# Designing a minibinder against the ATP synthase epsilon chain

The target is the epsilon chain of cyanobacterial ATP synthase, a subunit of the enzyme's central stalk.

Target sequence: MTLTVQVVTPAGVVWQAIAQEVILPSTTGHLGVLSGHIPLMTFIDTGVMRVRTGQEWMAIAVMNGFAQIGADEVTVIVNGAECGNQIDRQVAQADVDAATEQVTQAESRRDRIKADQALKRAQVRLKATQET

The site is a largely hydrophobic face of β-strands, bordered by polar loops and a positively charged helical stretch. We approach it with a helical minibinder of 84 residues.

Starting design: SFEEKLEAMMKKSGKSPEEKLNYLMKLLLKTSGDDAFVVMEAFKKFIKKHPKEVEKILTKKAKTDPSEVLKVMIKFFEVLDDDQ

Folding the sequences together gives this model.
Amino acid sequence: MTLTVQVVTPAGVVWQAIAQEVILPSTTGHLGVLSGHIPLMTFIDTGVMRVRTGQEWMAIAVMNGFAQIGADEVTVIVNGAECGNQIDRQVAQADVDAATEQVTQAESRRDRIKADQALKRAQVRLKATQET
Amino acid sequence: SFEEKLEAMMKKSGKSPEEKLNYLMKLLLKTSGDDAFVVMEAFKKFIKKHPKEVEKILTKKAKTDPSEVLKVMIKFFEVLDDDQ
Repeated sequence: MTLTVQVVTPAGVVWQAIAQEVILPSTTGHLGVLSGHIPLMTFIDTGVMRVRTGQEWMAIAVMNGFAQIGADEVTVIVNGAECGNQIDRQVAQADVDAATEQVTQAESRRDRIKADQALKRAQVRLKATQET
Repeated sequence: SFEEKLEAMMKKSGKSPEEKLNYLMKLLLKTSGDDAFVVMEAFKKFIKKHPKEVEKILTKKAKTDPSEVLKVMIKFFEVLDDDQ
């Protein structure tokens, strides 16, 4: 029993596979999806998505978006996605450090919100390197 | 201010979570620029506060009015993309 998984960004379909299990960073928490899951539409937080193909797990850093689940299909539509094994861990750590500094320097509410989002994005990218 | 009016609406005790979500969805579709950003942040906050209810409402709406849900999702991406 399998799932068809697609990860879509504004650049198009950036990843797809046949998988046995998907774990999504849903706004309700970690959402596990197996074959036979009921129809569901949910928002996705910026976080690490995990996909099992056979016995192997892979981590994908995903940005804000949503997921549509049903008919053994999982379509993840997000602002950005990167496979954890393709992210340079030391670059990801440096990005976290830089984003942390930007949060402390934000002067307006809009700038603070943007800085917090950039920090979250950087943290998730780093986390994806650690979970692959 | 627009931001203050939005916060007041979201705090009203006489409105159900579904009514508030519908309000946010309609408001997101009709705003632009800084106002749309403010609505987007209120939308995110609401989702965090009522995550399971939002899931149920969106799943139901996708069955009954898929075009409205699609329009909201497209606008959601547009406002988020503007933060890049």

All structures and binding effects here come from computation, and none has been measured. Each mutant is made from the current lead, the best design so far, and compared with it. Mutations always refer to the binder.

## F77D

Q: Tell me whether F77D affects how the binder binds the target.

A: It seems to: predicted binding weakens. Binder Phe77, on helix 5, lies against target Phe66, Ile77, Val78 and Asn79, while the mutant has no reliable pose. A short, charged aspartate probably suits this mostly nonpolar patch poorly. The starting design remains the current lead.

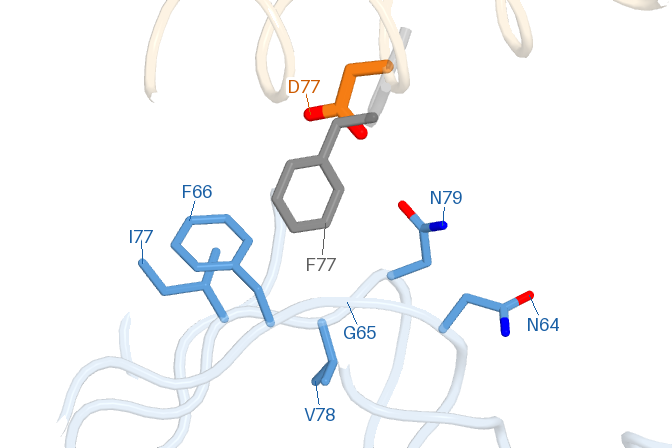
F77D is laid onto the earlier design's pose, with the old side chain gray, the new one orange and target residues, including Phe66, Ile77 and Val78, blue. Here and below, any dashes link polar atoms that lie close in one sampled model; the text follows the consensus of the predictions, so the two can differ.

## L80E

Q: Is binding impaired by L80E?

A: No, it's predicted to be preserved. Binder Leu80, on helix 5, touches target Asn64 and Asn79, and glutamate keeps only the Asn64 contact. This polar edge apparently tolerates a charge, but with no gain, leucine stays.

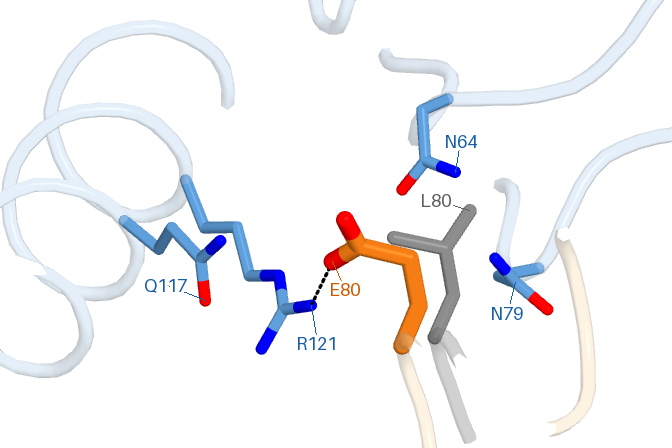
L80E is shown with target Asn64, Asn79, Gln117 and Arg121.

## F43Y/K44I

Q: Give me a call on F43Y/K44I: keep, cut, or indifferent?

A: Cut; modelled binding worsens. On helix 3, binder Phe43 meets the target's own Phe43, while binder Lys44 only grazes target Asn64 and Gln117. Burying a tyrosine hydroxyl may be costly, but the mutant's pose is uncertain and either mutation could be responsible.

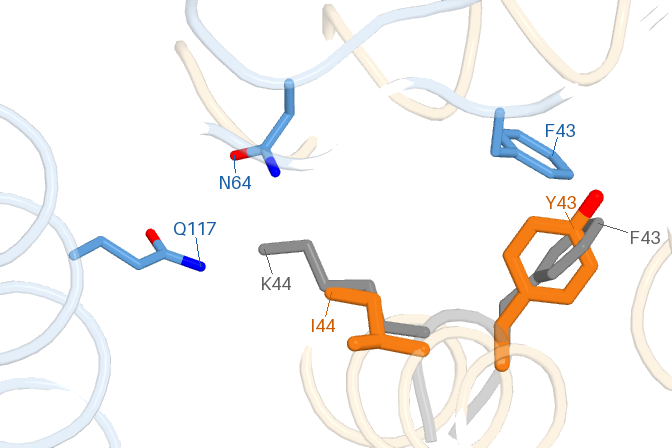
F43Y/K44I is shown with target Phe43, Asn64 and Gln117.

## V69L

Q: Tell me whether V69L affects binding.

A: It doesn't appear to in the predictions. Binder Val69, on helix 5, rests on target Met41. Leucine is similarly nonpolar, which may be enough, though its contacts cannot be assigned with confidence. Valine stays.

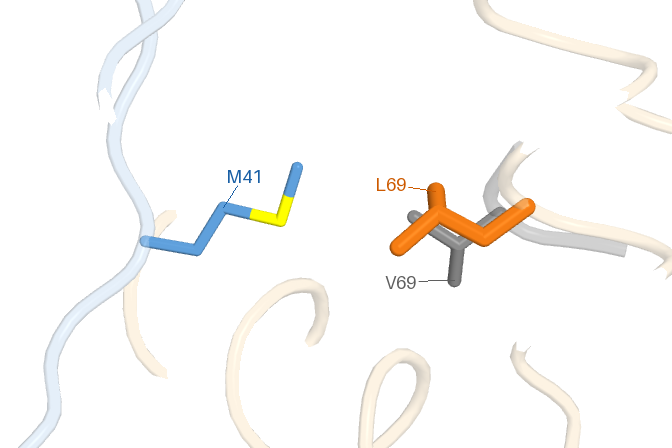
V69L is shown with target Met41.

## V69F

Q: Is binding impaired by V69F?

A: Yes, it's predicted to be impaired, so we drop it. No dependable pose shows what becomes of the contact with target Met41. Since leucine is tolerated here, the likely trouble is the bulk and rigidity of a ring.

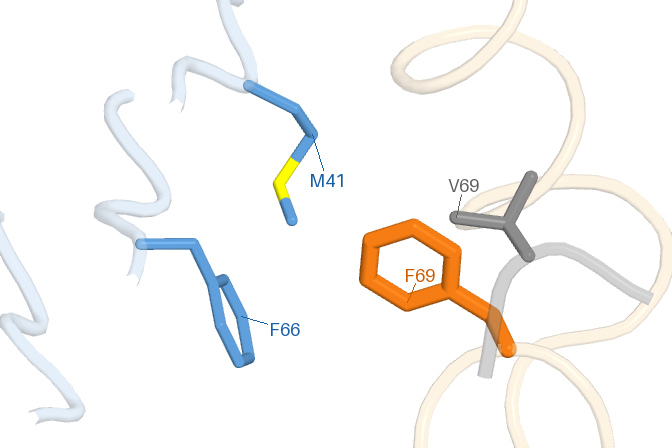
V69F is shown with target Met41 and Phe66.

## E55K/F76Y

Q: Give me a call on E55K/F76Y: keep, cut, or indifferent?

A: Cut; computed binding worsens. Binder Glu55, on helix 4, hydrogen-bonds to target Ser26, Thr28 and Thr42, and binder Phe76, on helix 5, leans on target Phe43. Lysine cannot accept hydrogen bonds from those hydroxyls, and tyrosine adds polarity to a nonpolar contact. Either could hurt, and the new pose is unresolved.

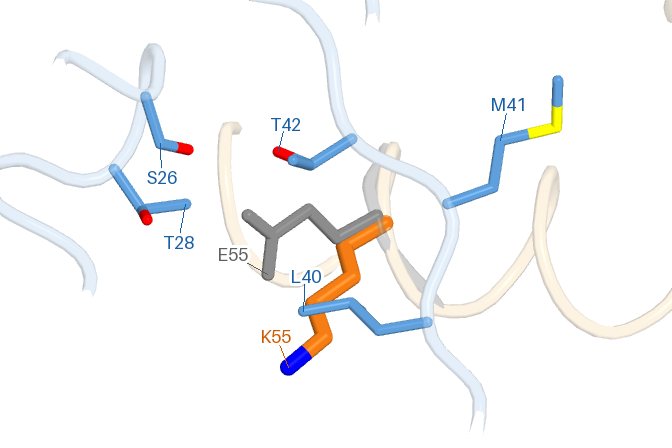
E55K is laid onto the earlier design's pose, with target Ser26, Thr28 and Thr42.

## E55Y

Q: Tell me whether E55Y changes how the binder holds the target.

A: It seems to: predicted binding weakens, and glutamate stays. Besides its hydrogen bonds, binder Glu55 fits against target Thr28, Leu40 and Thr42. The mutant cannot be placed reliably, but a bulky ring with one hydroxyl is probably a poor substitute for a carboxylate serving several partners.

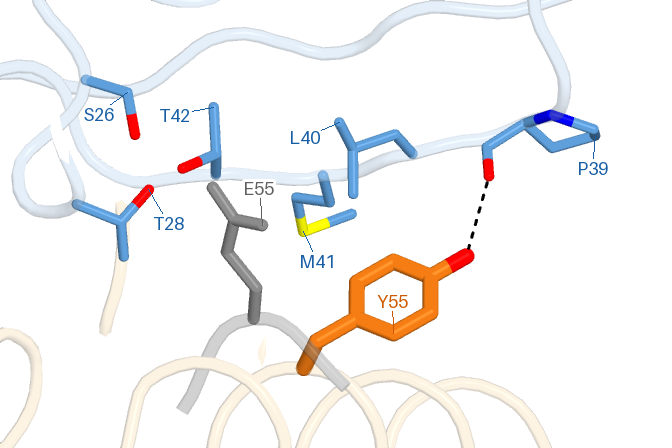
E55Y is shown with target Ser26, Thr28, Leu40 and Thr42.

## E55K/L58Y

Q: Is binding impaired by E55K/L58Y?

A: Yes, impaired in the model, and neither mutation is kept. Lysine again removes the carboxylate, while tyrosine replaces binder Leu58, a helix 4 contact with target Phe43. The new contacts are uncertain. Every mutant lacking binder Glu55 has so far fared worse, which implicates that loss but leaves L58Y unjudged.

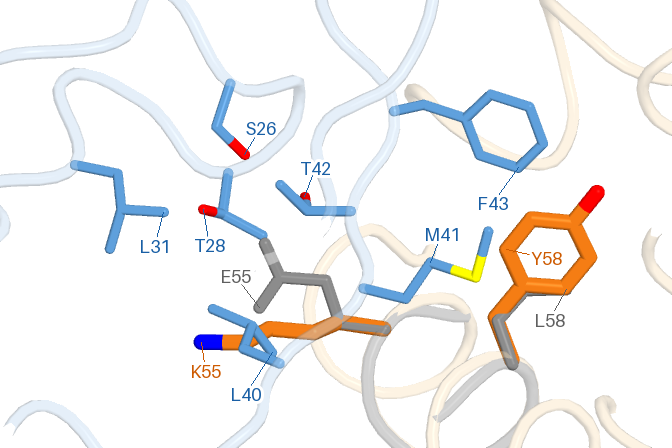
E55K/L58Y is laid onto the earlier design's pose, with target Ser26, Thr28, Thr42 and Phe43.

## F37A/E41D

Q: Your call on F37A/E41D: keep, cut, or indifferent?

A: Cut; expected binding worsens. On helix 3, binder Phe37 covers target Arg110 and Ile113, while binder Glu41 touches that isoleucine and hydrogen-bonds to target Gln117. Shortening both side chains plausibly loosens the hold on the target's helix, although no trustworthy pose confirms it.

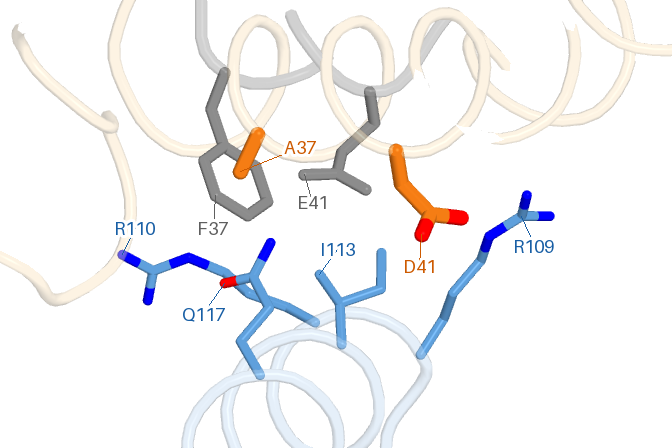
F37A/E41D is shown with target Arg110, Ile113 and Gln117.

## I47F/F77K

Q: Tell me whether I47F/F77K affects binding.

A: It seems to: modelled binding weakens, so the pair is dropped. Binder Ile47, on helix 3, sits against target Thr27 and Phe43, where a ring may crowd. Lysine at binder position 77, like aspartate earlier, offers charge to a nonpolar patch. The pose is uncertain, and the two effects cannot be separated.

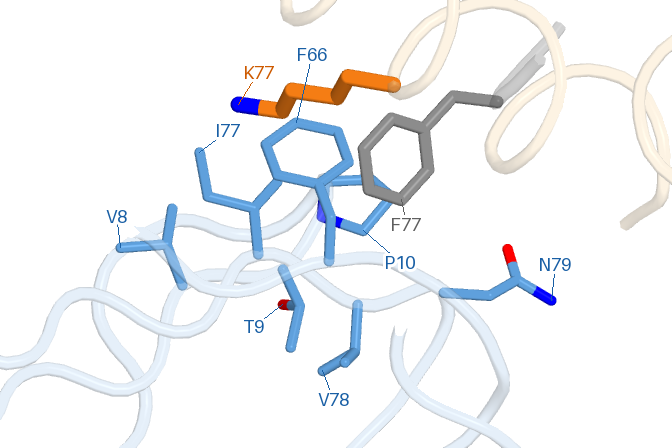
F77K is shown with target Pro10, Phe66, Ile77 and Val78.

## E41D

Q: Is binding impaired by E41D alone?

A: No, predicted binding is preserved, and the current lead stands. We cannot tell whether the shorter acid still reaches target Ile113 or Gln117. Its tolerance does suggest that losing the binder's Phe37 ring is the main cost in F37A/E41D.

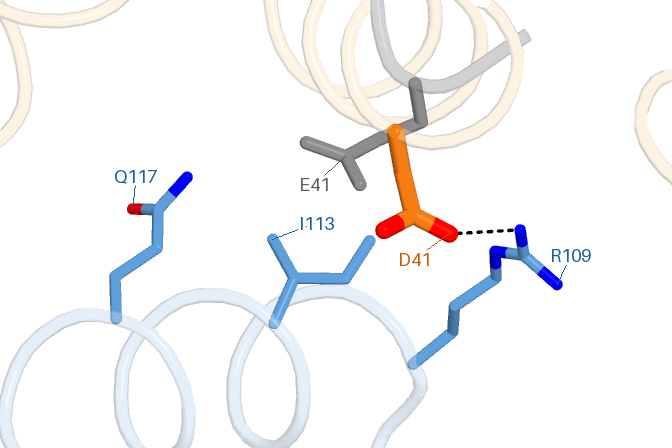
E41D is shown with target Arg109, Ile113 and Gln117.

## I47A/K48H

Q: Give me a call on I47A/K48H: keep, cut, or indifferent?

A: Keep; predicted binding improves greatly, and this becomes the current lead. Binder Ala47 retains the contact with target Phe43 but gives up Thr27. Next door on helix 3, where Lys48 has no lasting partner, His48 lies against target Thr27 and Asp45 and hydrogen-bonds to the latter.

Elsewhere, binder Lys44 gains target Phe43, binder Pro51 gains target Thr27, and binder Leu58 shifts from target Phe43 to Phe66. Alanine may let the helix settle while histidine supplies a polar anchor, but neither is tested alone, so the pair shares the credit.

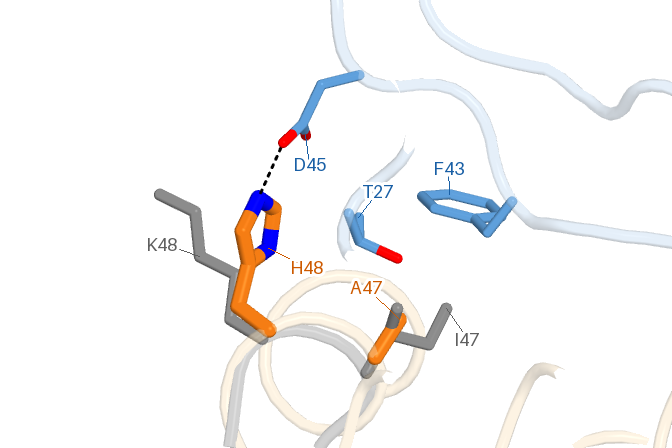
I47A/K48H is shown with target Thr27, Phe43 and Asp45.

## E41Q/F43Y

Q: Tell me whether E41Q/F43Y affects binding.

A: It seems to: computed binding weakens sharply, and we discard the pair. Binder Phe43 now contacts target Phe43 and Phe66, an awkward setting for a hydroxyl. Glutamine removes a negative charge beside target Ile113 and Gln117, on the basic helix. Both mutants containing F43Y lose ground, making tyrosine a suspect, but neither isolates it or gives a reliable pose.

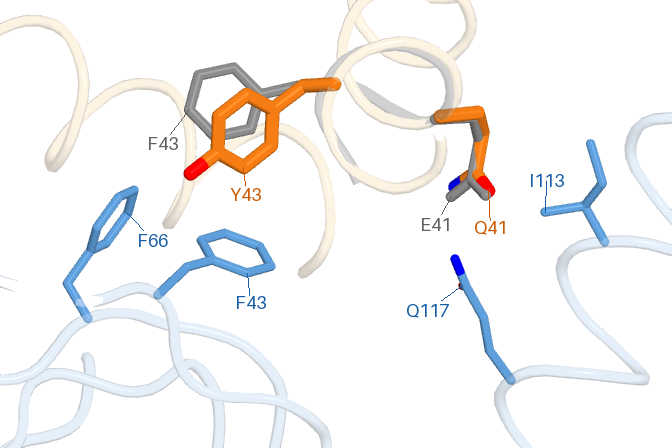
E41Q/F43Y is laid onto the earlier design's pose, with target Phe43, Phe66, Ile113 and Gln117.

## F37W

Q: Is binding impaired by F37W?

A: Not at all; it's predicted to be enhanced, and F37W joins the current lead. Tryptophan meets the same target residues as phenylalanine, Arg110 and Ile113. Its broader ring probably covers more of both, consistent with the apparent cost of alanine here.

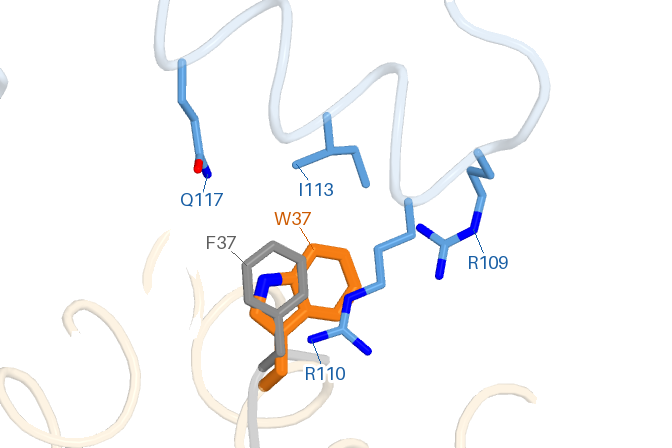
F37W is shown with target Arg109, Arg110 and Ile113.

## E3K

Q: Your call on E3K: keep, cut, or indifferent?

A: Cut; modelled binding is far worse. Binder Glu3, on helix 1, forms a salt bridge with target Arg109. Lysine puts a positive charge beside that arginine, presumably turning attraction into repulsion.

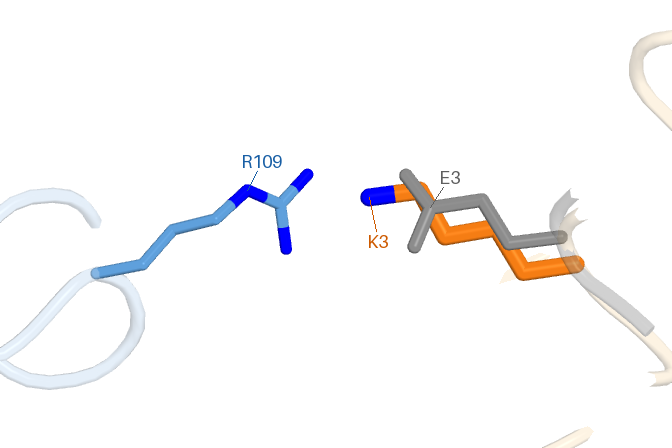
E3K is shown with target Arg109.

## E55Q

Q: Tell me whether E55Q affects binding.

A: It seems to: predicted binding weakens, so glutamate stays. In the current lead, binder Glu55 hydrogen-bonds to target Thr28 and Thr42. Glutamine preserves the packing but only the Thr42 bond, and a new hydrogen bond from binder Lys44 to target Asn64 apparently fails to compensate. The shapes are so alike that the carboxylate itself probably matters.

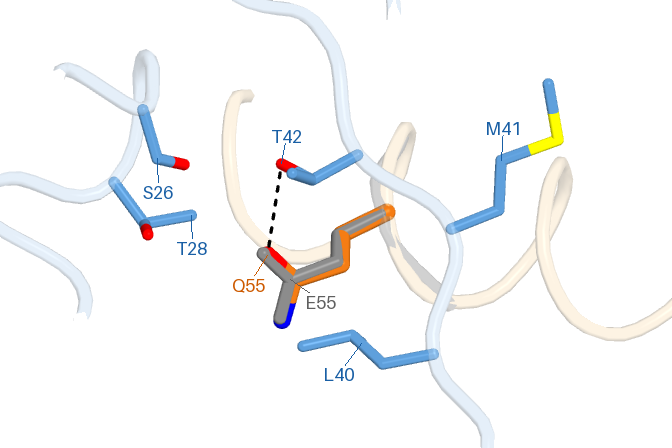
E55Q is shown with target Thr28, Leu40 and Thr42.

## D81N

Q: Is binding impaired by D81N?

A: Not at all; computed binding is enhanced, and D81N is carried forward. Binder Asp81, on helix 5, scarcely reaches target Asn79, whereas asparagine hydrogen-bonds to it. Binder Phe77 also picks up contact with target Phe66. An amide can both donate and accept hydrogen bonds, which may make it the better partner for another amide.

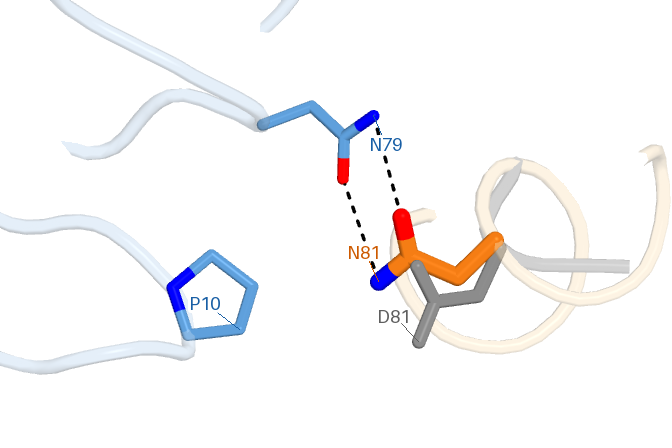
D81N is shown with target Pro10 and Asn79.

## F43L/H50K

Q: Give me a call on F43L/H50K: keep, cut, or indifferent?

A: Keep; predicted binding improves, and both enter the current lead. Binder Leu43 holds on to target Phe43 but not Phe66. Binder Val54 and Leu58 gain contact with target Phe43 as binder Phe76 loses it, and Leu58 also reaches target Thr42. Binder position 50, in a loop, has no stable target contact before or after. Repacking around leucine is a plausible explanation, but H50K may contribute indirectly.

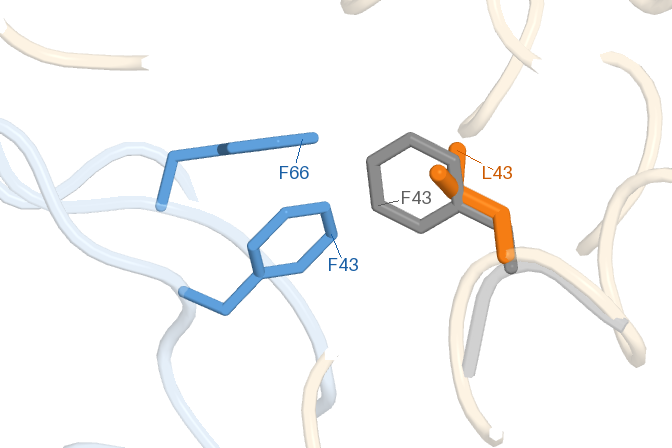
F43L is shown with target Phe43 and Phe66.

## D34E/D83E

Q: Tell me whether D34E/D83E affects binding.

A: It doesn't appear to in the model, so neither is adopted. Either acid at binder position 34, on helix 3, forms a salt bridge with target Arg110. Binder loop position 83 loses a faint contact with target Lys114, and binder Ala62 loses target Met41, at no evident net cost.

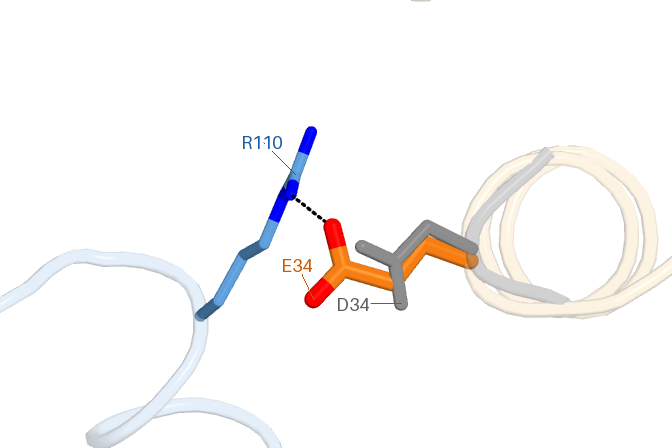
D34E is shown with target Arg110.

## What this target wants from a binder

The best design overall carries F37W/F43L/I47A/K48H/H50K/D81N. It is predicted to bind far better than the start, with a confidently modelled interface.

Final design: SFEEKLEAMMKKSGKSPEEKLNYLMKLLLKTSGDDAWVVMEALKKFAHKKPKEVEKILTKKAKTDPSEVLKVMIKFFEVLNDDQ

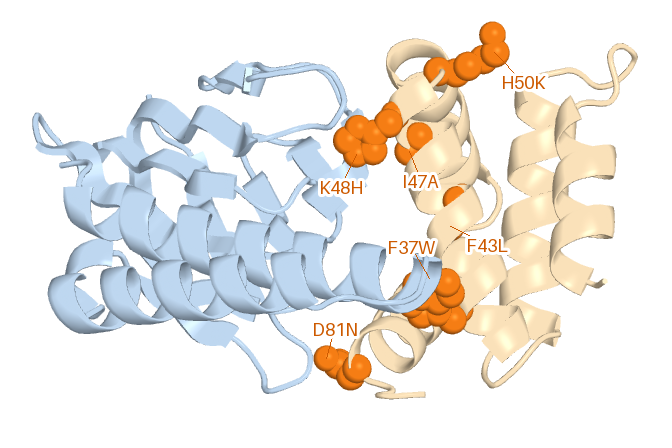
The final complex is shown with the target pale blue, the binder pale orange and side chains that differ from the start as orange spheres.

The predictions favor a nonpolar center. Binder Leu43, Ala47, Val54 and Leu58 surround target Phe43, binder Val69 and Met73 cover target Met41, and binder Phe77 spans target Phe66, Ile77 and Val78. Against the target's helix, they favor a broad aromatic at binder position 37, with acids at 3 and 34 facing target Arg109 and Arg110 respectively.

At the polar rim, they favor binder Glu55 for target Thr28 and Thr42, binder Asn81 for target Asn79, and binder His48 for target Asp45. Support for I47A/K48H and F43L/H50K applies to each as a pair.

On the binder, the predictions argue against lysine at 3, replacing the carboxylate at 55, phenylalanine at 69 and charge at 77. With less certainty, they also disfavor alanine at 37 and tyrosine at 43.